# Design review: a minibinder against a Meiothermus nucleotidyltransferase domain protein

## The starting design and how it sits

The starting design is a 74-residue, three-helix minibinder that lies against a mostly helical face of its target, a nucleotidyltransferase domain protein from Meiothermus. Every structure and every effect on binding described here comes from computation, not experiment.

Target sequence: MATLAGETLESIVALIRERLSPLAIYLFGSQAEGQAQPGSDLDIAVLGSAPYDPWALFVLAQDLVVLQESQPEVDLVDLATAPPALRARVVTQGWRVYCANRLRCDLFEIRVLKEYAYLQEERRPILEDIQRRGRIYG

Starting binder: EEEEKEHRIAKELKKLLKQYFQAVSSNSSSNPEKIKKLKKKIKKALKRIVKKAEDDGDYSDDLKELLEVLIDII

Structure prediction before any mutation:
Amino acid sequence: MATLAGETLESIVALIRERLSPLAIYLFGSQAEGQAQPGSDLDIAVLGSAPYDPWALFVLAQDLVVLQESQPEVDLVDLATAPPALRARVVTQGWRVYCANRLRCDLFEIRVLKEYAYLQEERRPILEDIQRRGRIYG
Amino acid sequence: EEEEKEHRIAKELKKLLKQYFQAVSSNSSSNPEKIKKLKKKIKKALKRIVKKAEDDGDYSDDLKELLEVLIDII
């Protein structure tokens, strides 16, 4: 009952496509990770060619609540403006429920993964990596 | 057919980038060598893309941009 039924998901995807014409739609959070409980929020991320109008996203999120039996809160995130850590969470732990172009969606995901991994490498104690390079001489 | 080949290359790169992300996030003592191996695999995949783009002359602007982004990391 807390999980998203297939017909409801199709309706959610259809409305988002109608309003936003996105390249991709992801579910993330508890619904995507199999941890949904009664009353769990529905976390949705969208990707377009440019940032969306925040008011349009707010209105759409409210309309999405109405489509669902339990009417949970809907959090609608714009991936174009989301922080790097949130983009990485969506790409690695989320479920891509819609993709207009597989190549472009996969390239977006590659970019997100590279950029966040690069940031993580920069913040890590780098001294072990330097020592590792010394062993490569041989 | 050409679109499917580009998608296969992008899918392969996405798998490698996921492994790279996971290795960087775990922060274990064996990870520096795994990260280096993964970067070598990514470099090999990029070289195949570059050779294929030169042979075919039809790689999309998206793949060219991706190559530019990934070459800086490796």
């Amino acid at each position: 009952m807390a999980t998203l039924a297939g017909e409801t998901l199709e309706s959610i995807v259809a409305l988002i496509r109608e309003r936003l014409s996105p390249l991709a739609i992801y579910l993330f959070g508890s619904q995507a990770e199999g941890q949904a409980q009664p009353g769990s929020d529905l976390d949705i991320a969208v990707l377009g060619s440019a940032p969306y109008d925040p008011w349009a996203l707010f209105v759409l999120a409210q309309d999405l609540v109405v489509l669902q039996e339990s009417q949970p809160e809907v959090d609608l995130v714009d991936l174009a403006t989301a922080p790097p850590a949130l983009r990485a969470r969506v790409v690695t732990q989320g479920w891509r429920v819609y993709c207009a172009n597989r190549l472009r969606c996969d390239l977006f995901e590659i970019r997100v993964l590279k950029e966040y991994a690069y940031l993580q490498e920069e913040r890590r104690p780098i001294l072990e990596d330097i020592q590792r390079r010394g062993r490569i001489y041989g | 057919e050409e679109e499917e080949k580009e998608h296969r290359i992008a899918k392969e790169l996405k798998k490698l980038l996921k492994q790279y992300f996971q290795a960087v996030s775990s922060n274990s003592s064996s990870n520096p060598e795994k990260i280096k191996k993964l970067k070598k695999k990514i470099k090999k995949a990029l070289k195949r893309i570059v050779k294929k783009a030169e042979d075919d002359g039809d790689y999309s602007d998206d793949l060219k941009e991706l190559l530019e982004v990934l070459i800086d990391i490796i």

Along binder helix 1, His7 hydrogen-bonds to target Asp106, and Lys14 forms salt bridges with target Asp106 and Glu109. Binder Leu17, Lys18 and Phe21 gather around target Leu113. Binder helix 3 lies alongside, covering the target from Arg104 to Tyr118, while helix 2 contributes a salt bridge from Lys39 to target Glu121.

Each variant is built from and compared with the incumbent, the best design so far. Residues belong to the binder unless marked as the target's.

## The surface around target Ile110

The first variant changes leucine 13 to isoleucine, lysine 36 to leucine and leucine 70 to valine. Leu13 grazes target Ile110, Lys36 has no stable contact, and Leu70 rests on target Ile110 and Lys114. The model suggests that these replacements leave affinity lower than before. No reliable bound structure emerges, so lost packing from the shorter valine is only one possible cause.

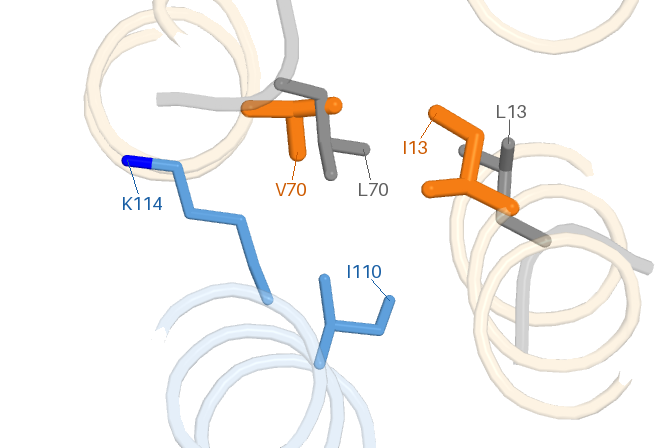
Leucine 70 to valine and leucine 13 to isoleucine near target Ile110 and Lys114, with old side chains gray, new ones orange and target residues blue. Here and below, any dashes link polar atoms that lie close in one sampled model; the text counts only contacts that most of the models share.

The next combines glutamate 33 to serine, leucine 66 to phenylalanine and valine 69 to glutamine. Glu33 has no lasting contact, Leu66 lies against target Leu107 and Ile110, and Val69 meets target Arg111 and Lys114. When these are introduced, the modelled complex is weaker. Its geometry is uncertain, and the three effects cannot be separated.

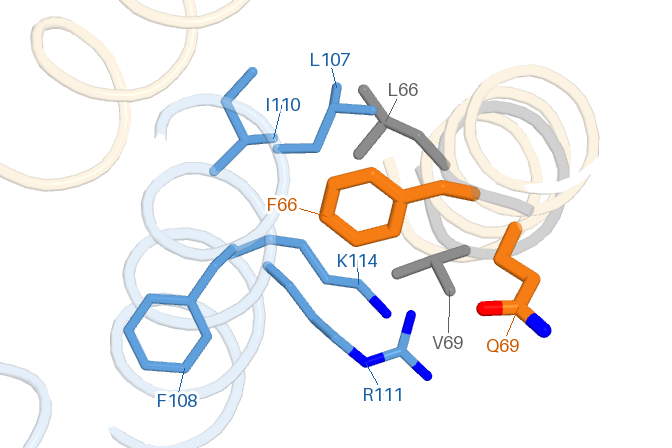
Leucine 66 to phenylalanine and valine 69 to glutamine, overlaid on the earlier pose near target Leu107, Ile110, Arg111 and Lys114.

Leucine 66 to phenylalanine then comes alone, enlarging the side chain against target Leu107 and Ile110. It is predicted to weaken binding. The binder cannot be placed reliably, but a rigid ring may fit this aliphatic patch less well than leucine.

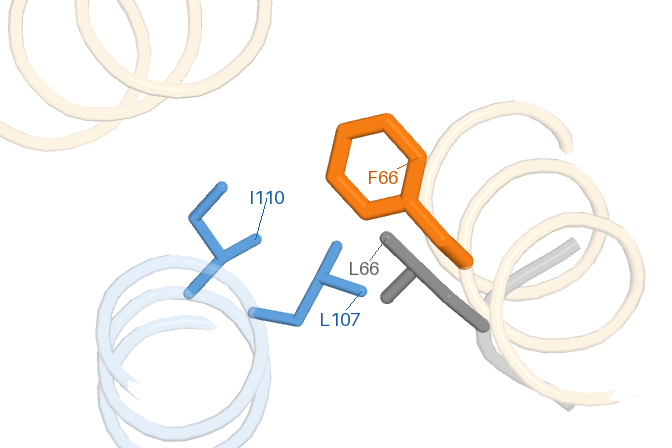
Leucine 66 to phenylalanine beside target Leu107 and Ile110.

## The patch around target Leu113

Lysine 18 to leucine is paired with phenylalanine 21 to histidine. Both old residues touch target Leu113, and Phe21 also reaches target Ala88, Thr92 and Tyr116. Predicted affinity goes up, and this variant becomes the incumbent. Leu18 contacts target Thr92 as well as Leu113, while His21 keeps target Leu113 and Tyr116. Leucine plausibly suits this largely nonpolar patch better than a charged lysine, though neither replacement is tested alone.

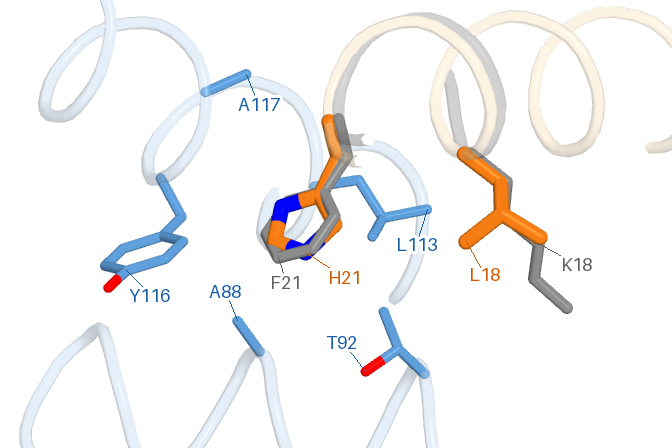
Phenylalanine 21 to histidine and lysine 18 to leucine, with target Ala88, Thr92, Leu113 and Tyr116.

## Along the target helix, from Arg104 to Arg124

Leucine 63 to glutamate comes with leucine 66 to phenylalanine. Leu63 has no stable target contact, whereas Leu66 still rests on target Leu107 and Ile110. In the calculation, the pair appears to compromise binding severely. No dependable structure is available to show why.

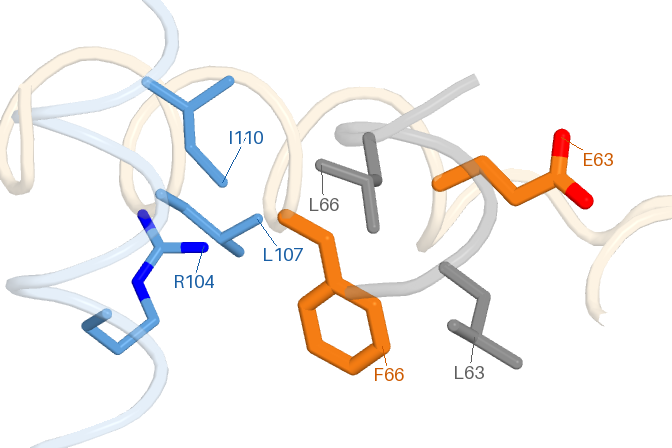
Leucine 66 to phenylalanine and leucine 63 to glutamate, overlaid on the earlier pose near target Arg104, Leu107 and Ile110.

Another variant joins valine 24 to methionine and aspartate 58 to valine with leucine 66 to phenylalanine. Val24 touches target Ala117, Gln120 and Glu121, loop residue Asp58 has no regular target partner, and Leu66 sits as before. Computed affinity is far below the incumbent's. The binding mode is unresolved; Phe66 is a suspect, but the others may contribute.

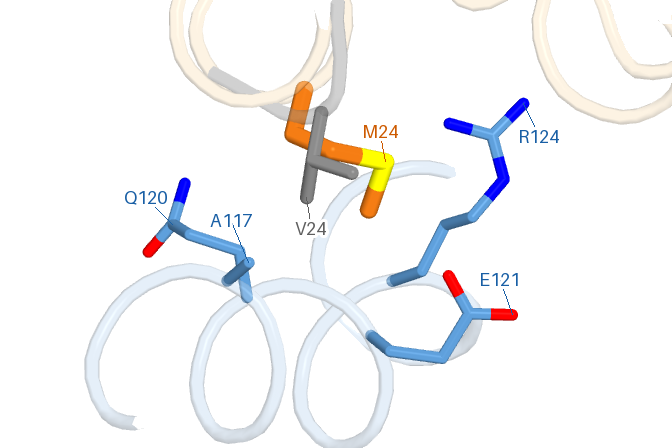
Valine 24 to methionine near target Ala117, Gln120, Glu121 and Arg124.

Next come lysine 14 to arginine, leucine 17 to valine and glutamate 65 to leucine. Lys14 pairs with target Asp106 and Glu109, Leu17 touches target Leu113 and Lys114, and Glu65 pairs with target Arg104 and Arg111. The model suggests that affinity falls. Arg14 keeps the bridge to target Glu109 but not Asp106, Val17 retains its partners, and Leu65 only brushes target Arg111. Leu18 also loses target Thr92. The missing salt bridges are a likely cause.

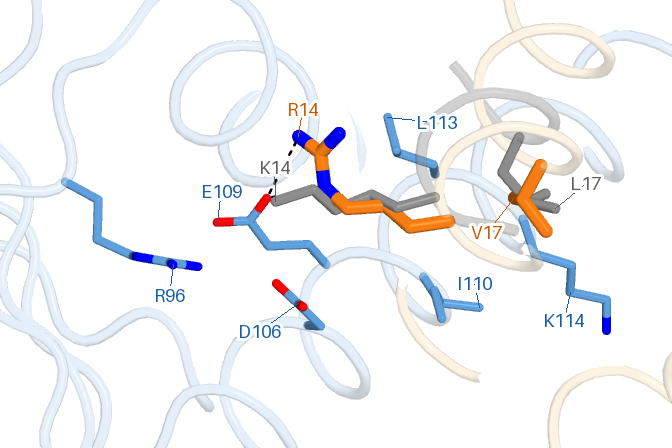
Lysine 14 to arginine and leucine 17 to valine, with target Asp106, Glu109, Leu113 and Lys114.

## Around target Leu113 and Lys114

Leucine 18 to tryptophan accompanies isoleucine 73 to threonine. Leu18 lies on target Thr92 and Leu113, and Ile73 just reaches target Lys114. With both introduced, the predicted complex is much weaker. It has no well-defined arrangement, so crowding by tryptophan remains a guess.

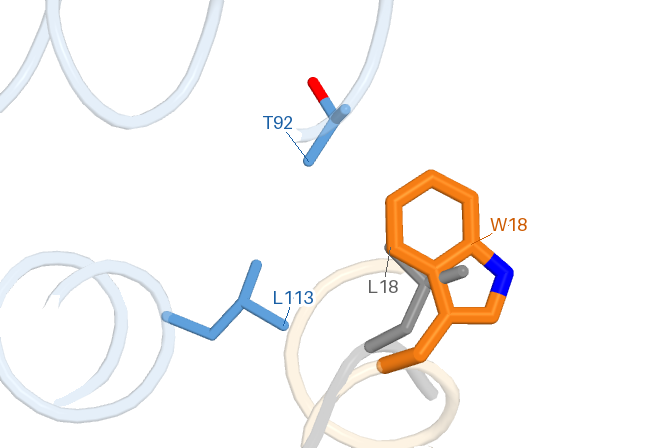
Leucine 18 to tryptophan beside target Thr92 and Leu113.

Isoleucine 73 to phenylalanine alters that same marginal contact with target Lys114. It is predicted to strengthen binding and is carried forward. Phe73 settles against target Lys114, although Glu65 loses its bridge to target Arg104. The larger ring probably covers more of the lysine's hydrocarbon stem.

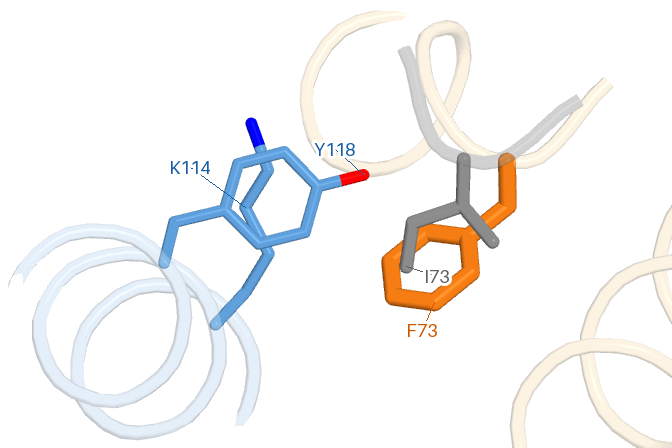
Isoleucine 73 to phenylalanine, with target Lys114 and Tyr118.

## The helix 3 face and its helix 1 neighbours

The next variant changes leucine 18 to isoleucine, aspartate 62 to tryptophan and aspartate 72 to histidine. Leu18 touches target Thr92 and Leu113, Asp62 touches target Leu103 and Leu107, and Asp72 forms a salt bridge with target Lys114. Predicted affinity drops sharply. Altered branching, added bulk or lost charge could each matter, and there is no trustworthy structure to distinguish them.

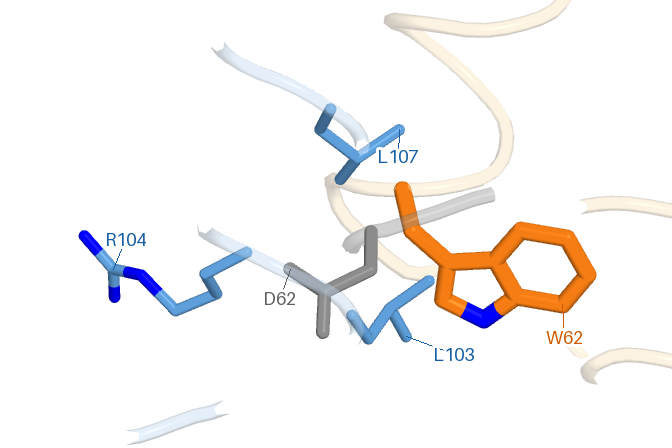
Aspartate 62 to tryptophan, overlaid on the earlier pose near target Leu103, Arg104 and Leu107.

Leucine 66 to phenylalanine returns alone on this incumbent, where Leu66 still meets target Leu107 and Ile110. In the model, it appears to compromise binding greatly. Phe66 keeps both partners, but Asp62 loses target Leu107. The ring may nudge helix 3 out of position, though this small contact change hardly explains so large a loss.

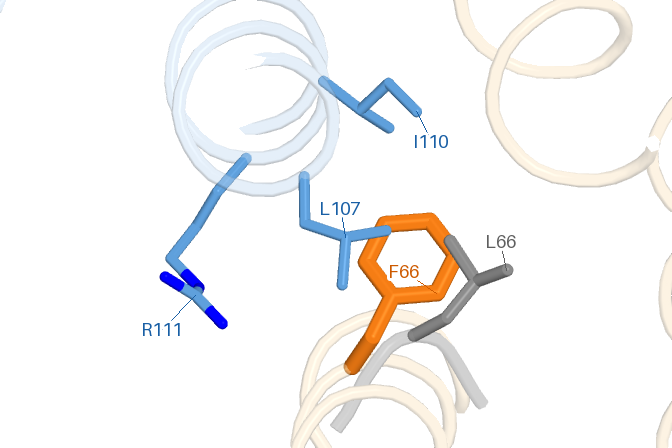
Leucine 66 to phenylalanine, with target Leu107, Ile110 and Arg111.

Leucine 13 to valine, leucine 17 to arginine and glutamate 65 to arginine arrive together. Leu13 skims target Ile110, Leu17 rests on target Leu113 and Lys114, and Glu65 pairs with target Arg111. Against the incumbent, computed affinity is far lower. The placement is uncertain, but the new arginines may be repelled by target Lys114 and Arg111.

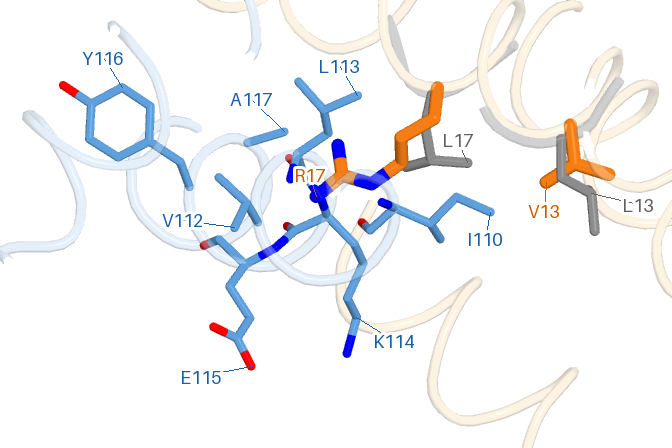
Leucine 17 to arginine and leucine 13 to valine, overlaid on the earlier pose near target Ile110, Leu113 and Lys114.

Leucine 63 to glutamate, now alone, changes a residue with no persistent target contact. The model suggests that it leaves affinity lower. Glu63 also stays off the target, while Leu17 gains target Ile110 and His21 gains target Ala117. These contacts do not explain the loss; the leucine may support the binder's own fold.

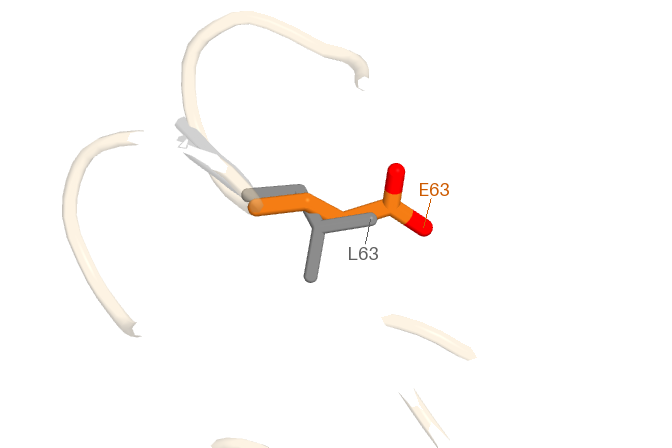
Leucine 63 to glutamate, with the old binder overlaid on the new pose and no target residue close enough to draw.

Aspartate 72 to serine replaces the acid paired with target Lys114. When it is introduced, the modelled complex is much weaker. No clear pose results, but the isolated change suggests that this incumbent relies on a charge pairing that serine cannot supply.

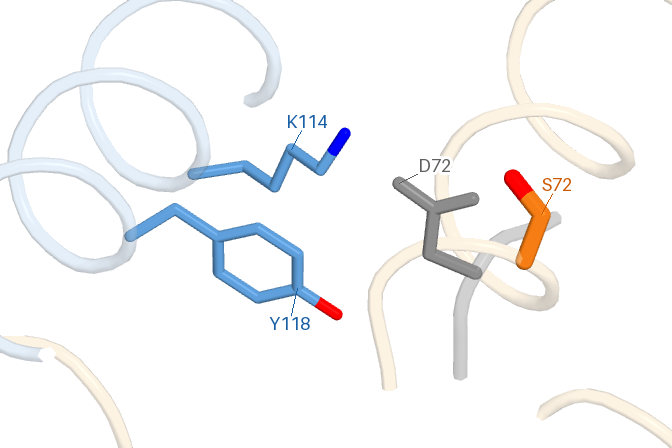
Aspartate 72 to serine, overlaid on the earlier pose near target Lys114 and Tyr118.

## The two ends of binder helix 1

Histidine 7 to methionine replaces a residue that leans on target Arg102 and hydrogen-bonds to target Asp106. Binding is predicted to be about unchanged, and the incumbent keeps His7. Met7 lacks the hydrogen bond but touches target Arg102 and Leu103, so nonpolar packing may offset the loss.

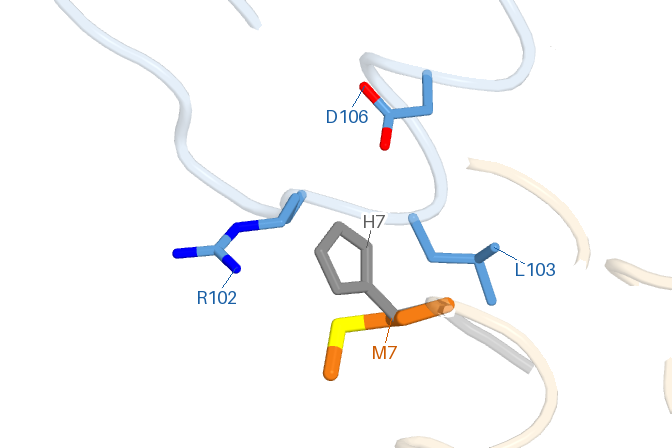
Histidine 7 to methionine, with target Arg102, Leu103 and Asp106.

Glutamate 4 to aspartate comes with tyrosine 20 to arginine and valine 24 to tryptophan. Glu4 has no stable contact. Tyr20 touches target Ala117 and hydrogen-bonds to target Glu121. Val24 meets target Ala117, Gln120 and Glu121, with a backbone hydrogen bond to target Arg124. Predicted affinity goes up, and all three are kept.

Asp4 remains uninvolved, Arg20 retains target Ala117 and hydrogen-bonds to target Gln120, and Trp24 spreads over target Gln120, Glu121 and Arg124. Elsewhere, Leu13 and Leu17 gain packing on target Ile110, while some contacts lapse, including His21 with target Leu113. The broad indole may cover those long target side chains well, but no single replacement can be credited.

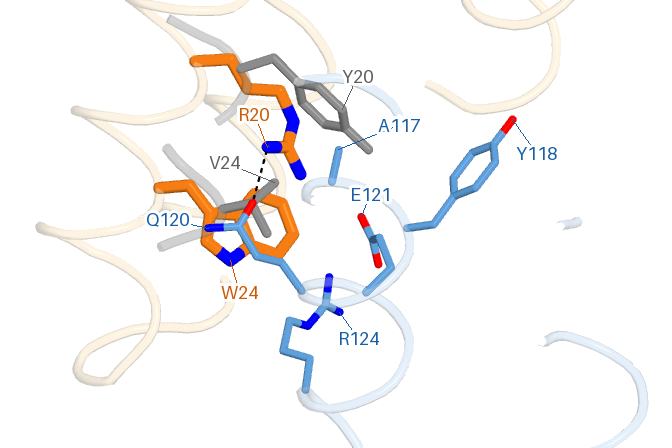
Valine 24 to tryptophan and tyrosine 20 to arginine, with target Ala117, Gln120, Glu121 and Arg124.

## The interface as a whole

This last variant is the best overall, with a confidently modelled interface and predicted binding far better than the starting design's. Its new residues are Asp4, Leu18, Arg20, His21, Trp24 and Phe73.

Final binder: EEEDKEHRIAKELKKLLLQRHQAWSSNSSSNPEKIKKLKKKIKKALKRIVKKAEDDGDYSDDLKELLEVLIDFI

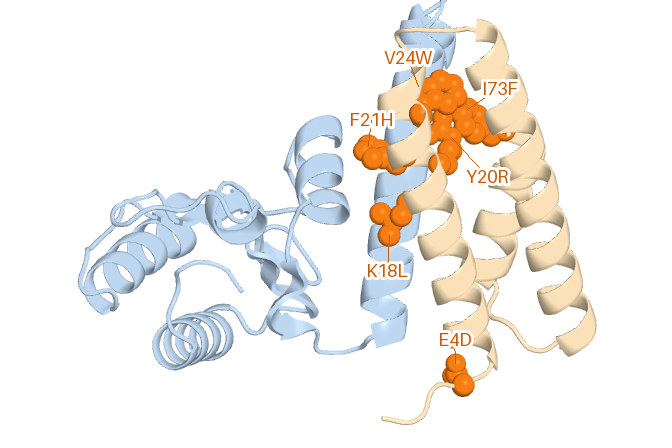
The final complex, with the target pale blue, the binder pale orange and side chains that differ from the start as orange spheres.

The predictions favor an aliphatic centre: binder leucines 13, 17, 18, 66 and 70 together cover target Thr92, Ile110, Leu113 and Lys114. Aromatic bulk suits the end near target Glu121. Phe73, which now lies on target Ala117, Tyr118 and Glu121, is the only replacement with an isolated predicted gain. Trp24 with Arg20 and Asp4, and Leu18 with His21, are supported only as groups.

Around that centre, the predictions favor complementary charges: Lys14 facing target Asp106 and Glu109, Lys39 facing target Glu121, and helix 3 acids near target Arg111 and Lys114. Asp72 is worth keeping, although its salt bridge is absent from the final model. Position 7 accepts histidine or methionine.

The clearest things to avoid are phenylalanine at 66, glutamate at 63 and serine at 72, each predicted to weaken binding alone. Combined variants give less certain warnings against arginine at 17 or 65 and tryptophan at 18 or 62.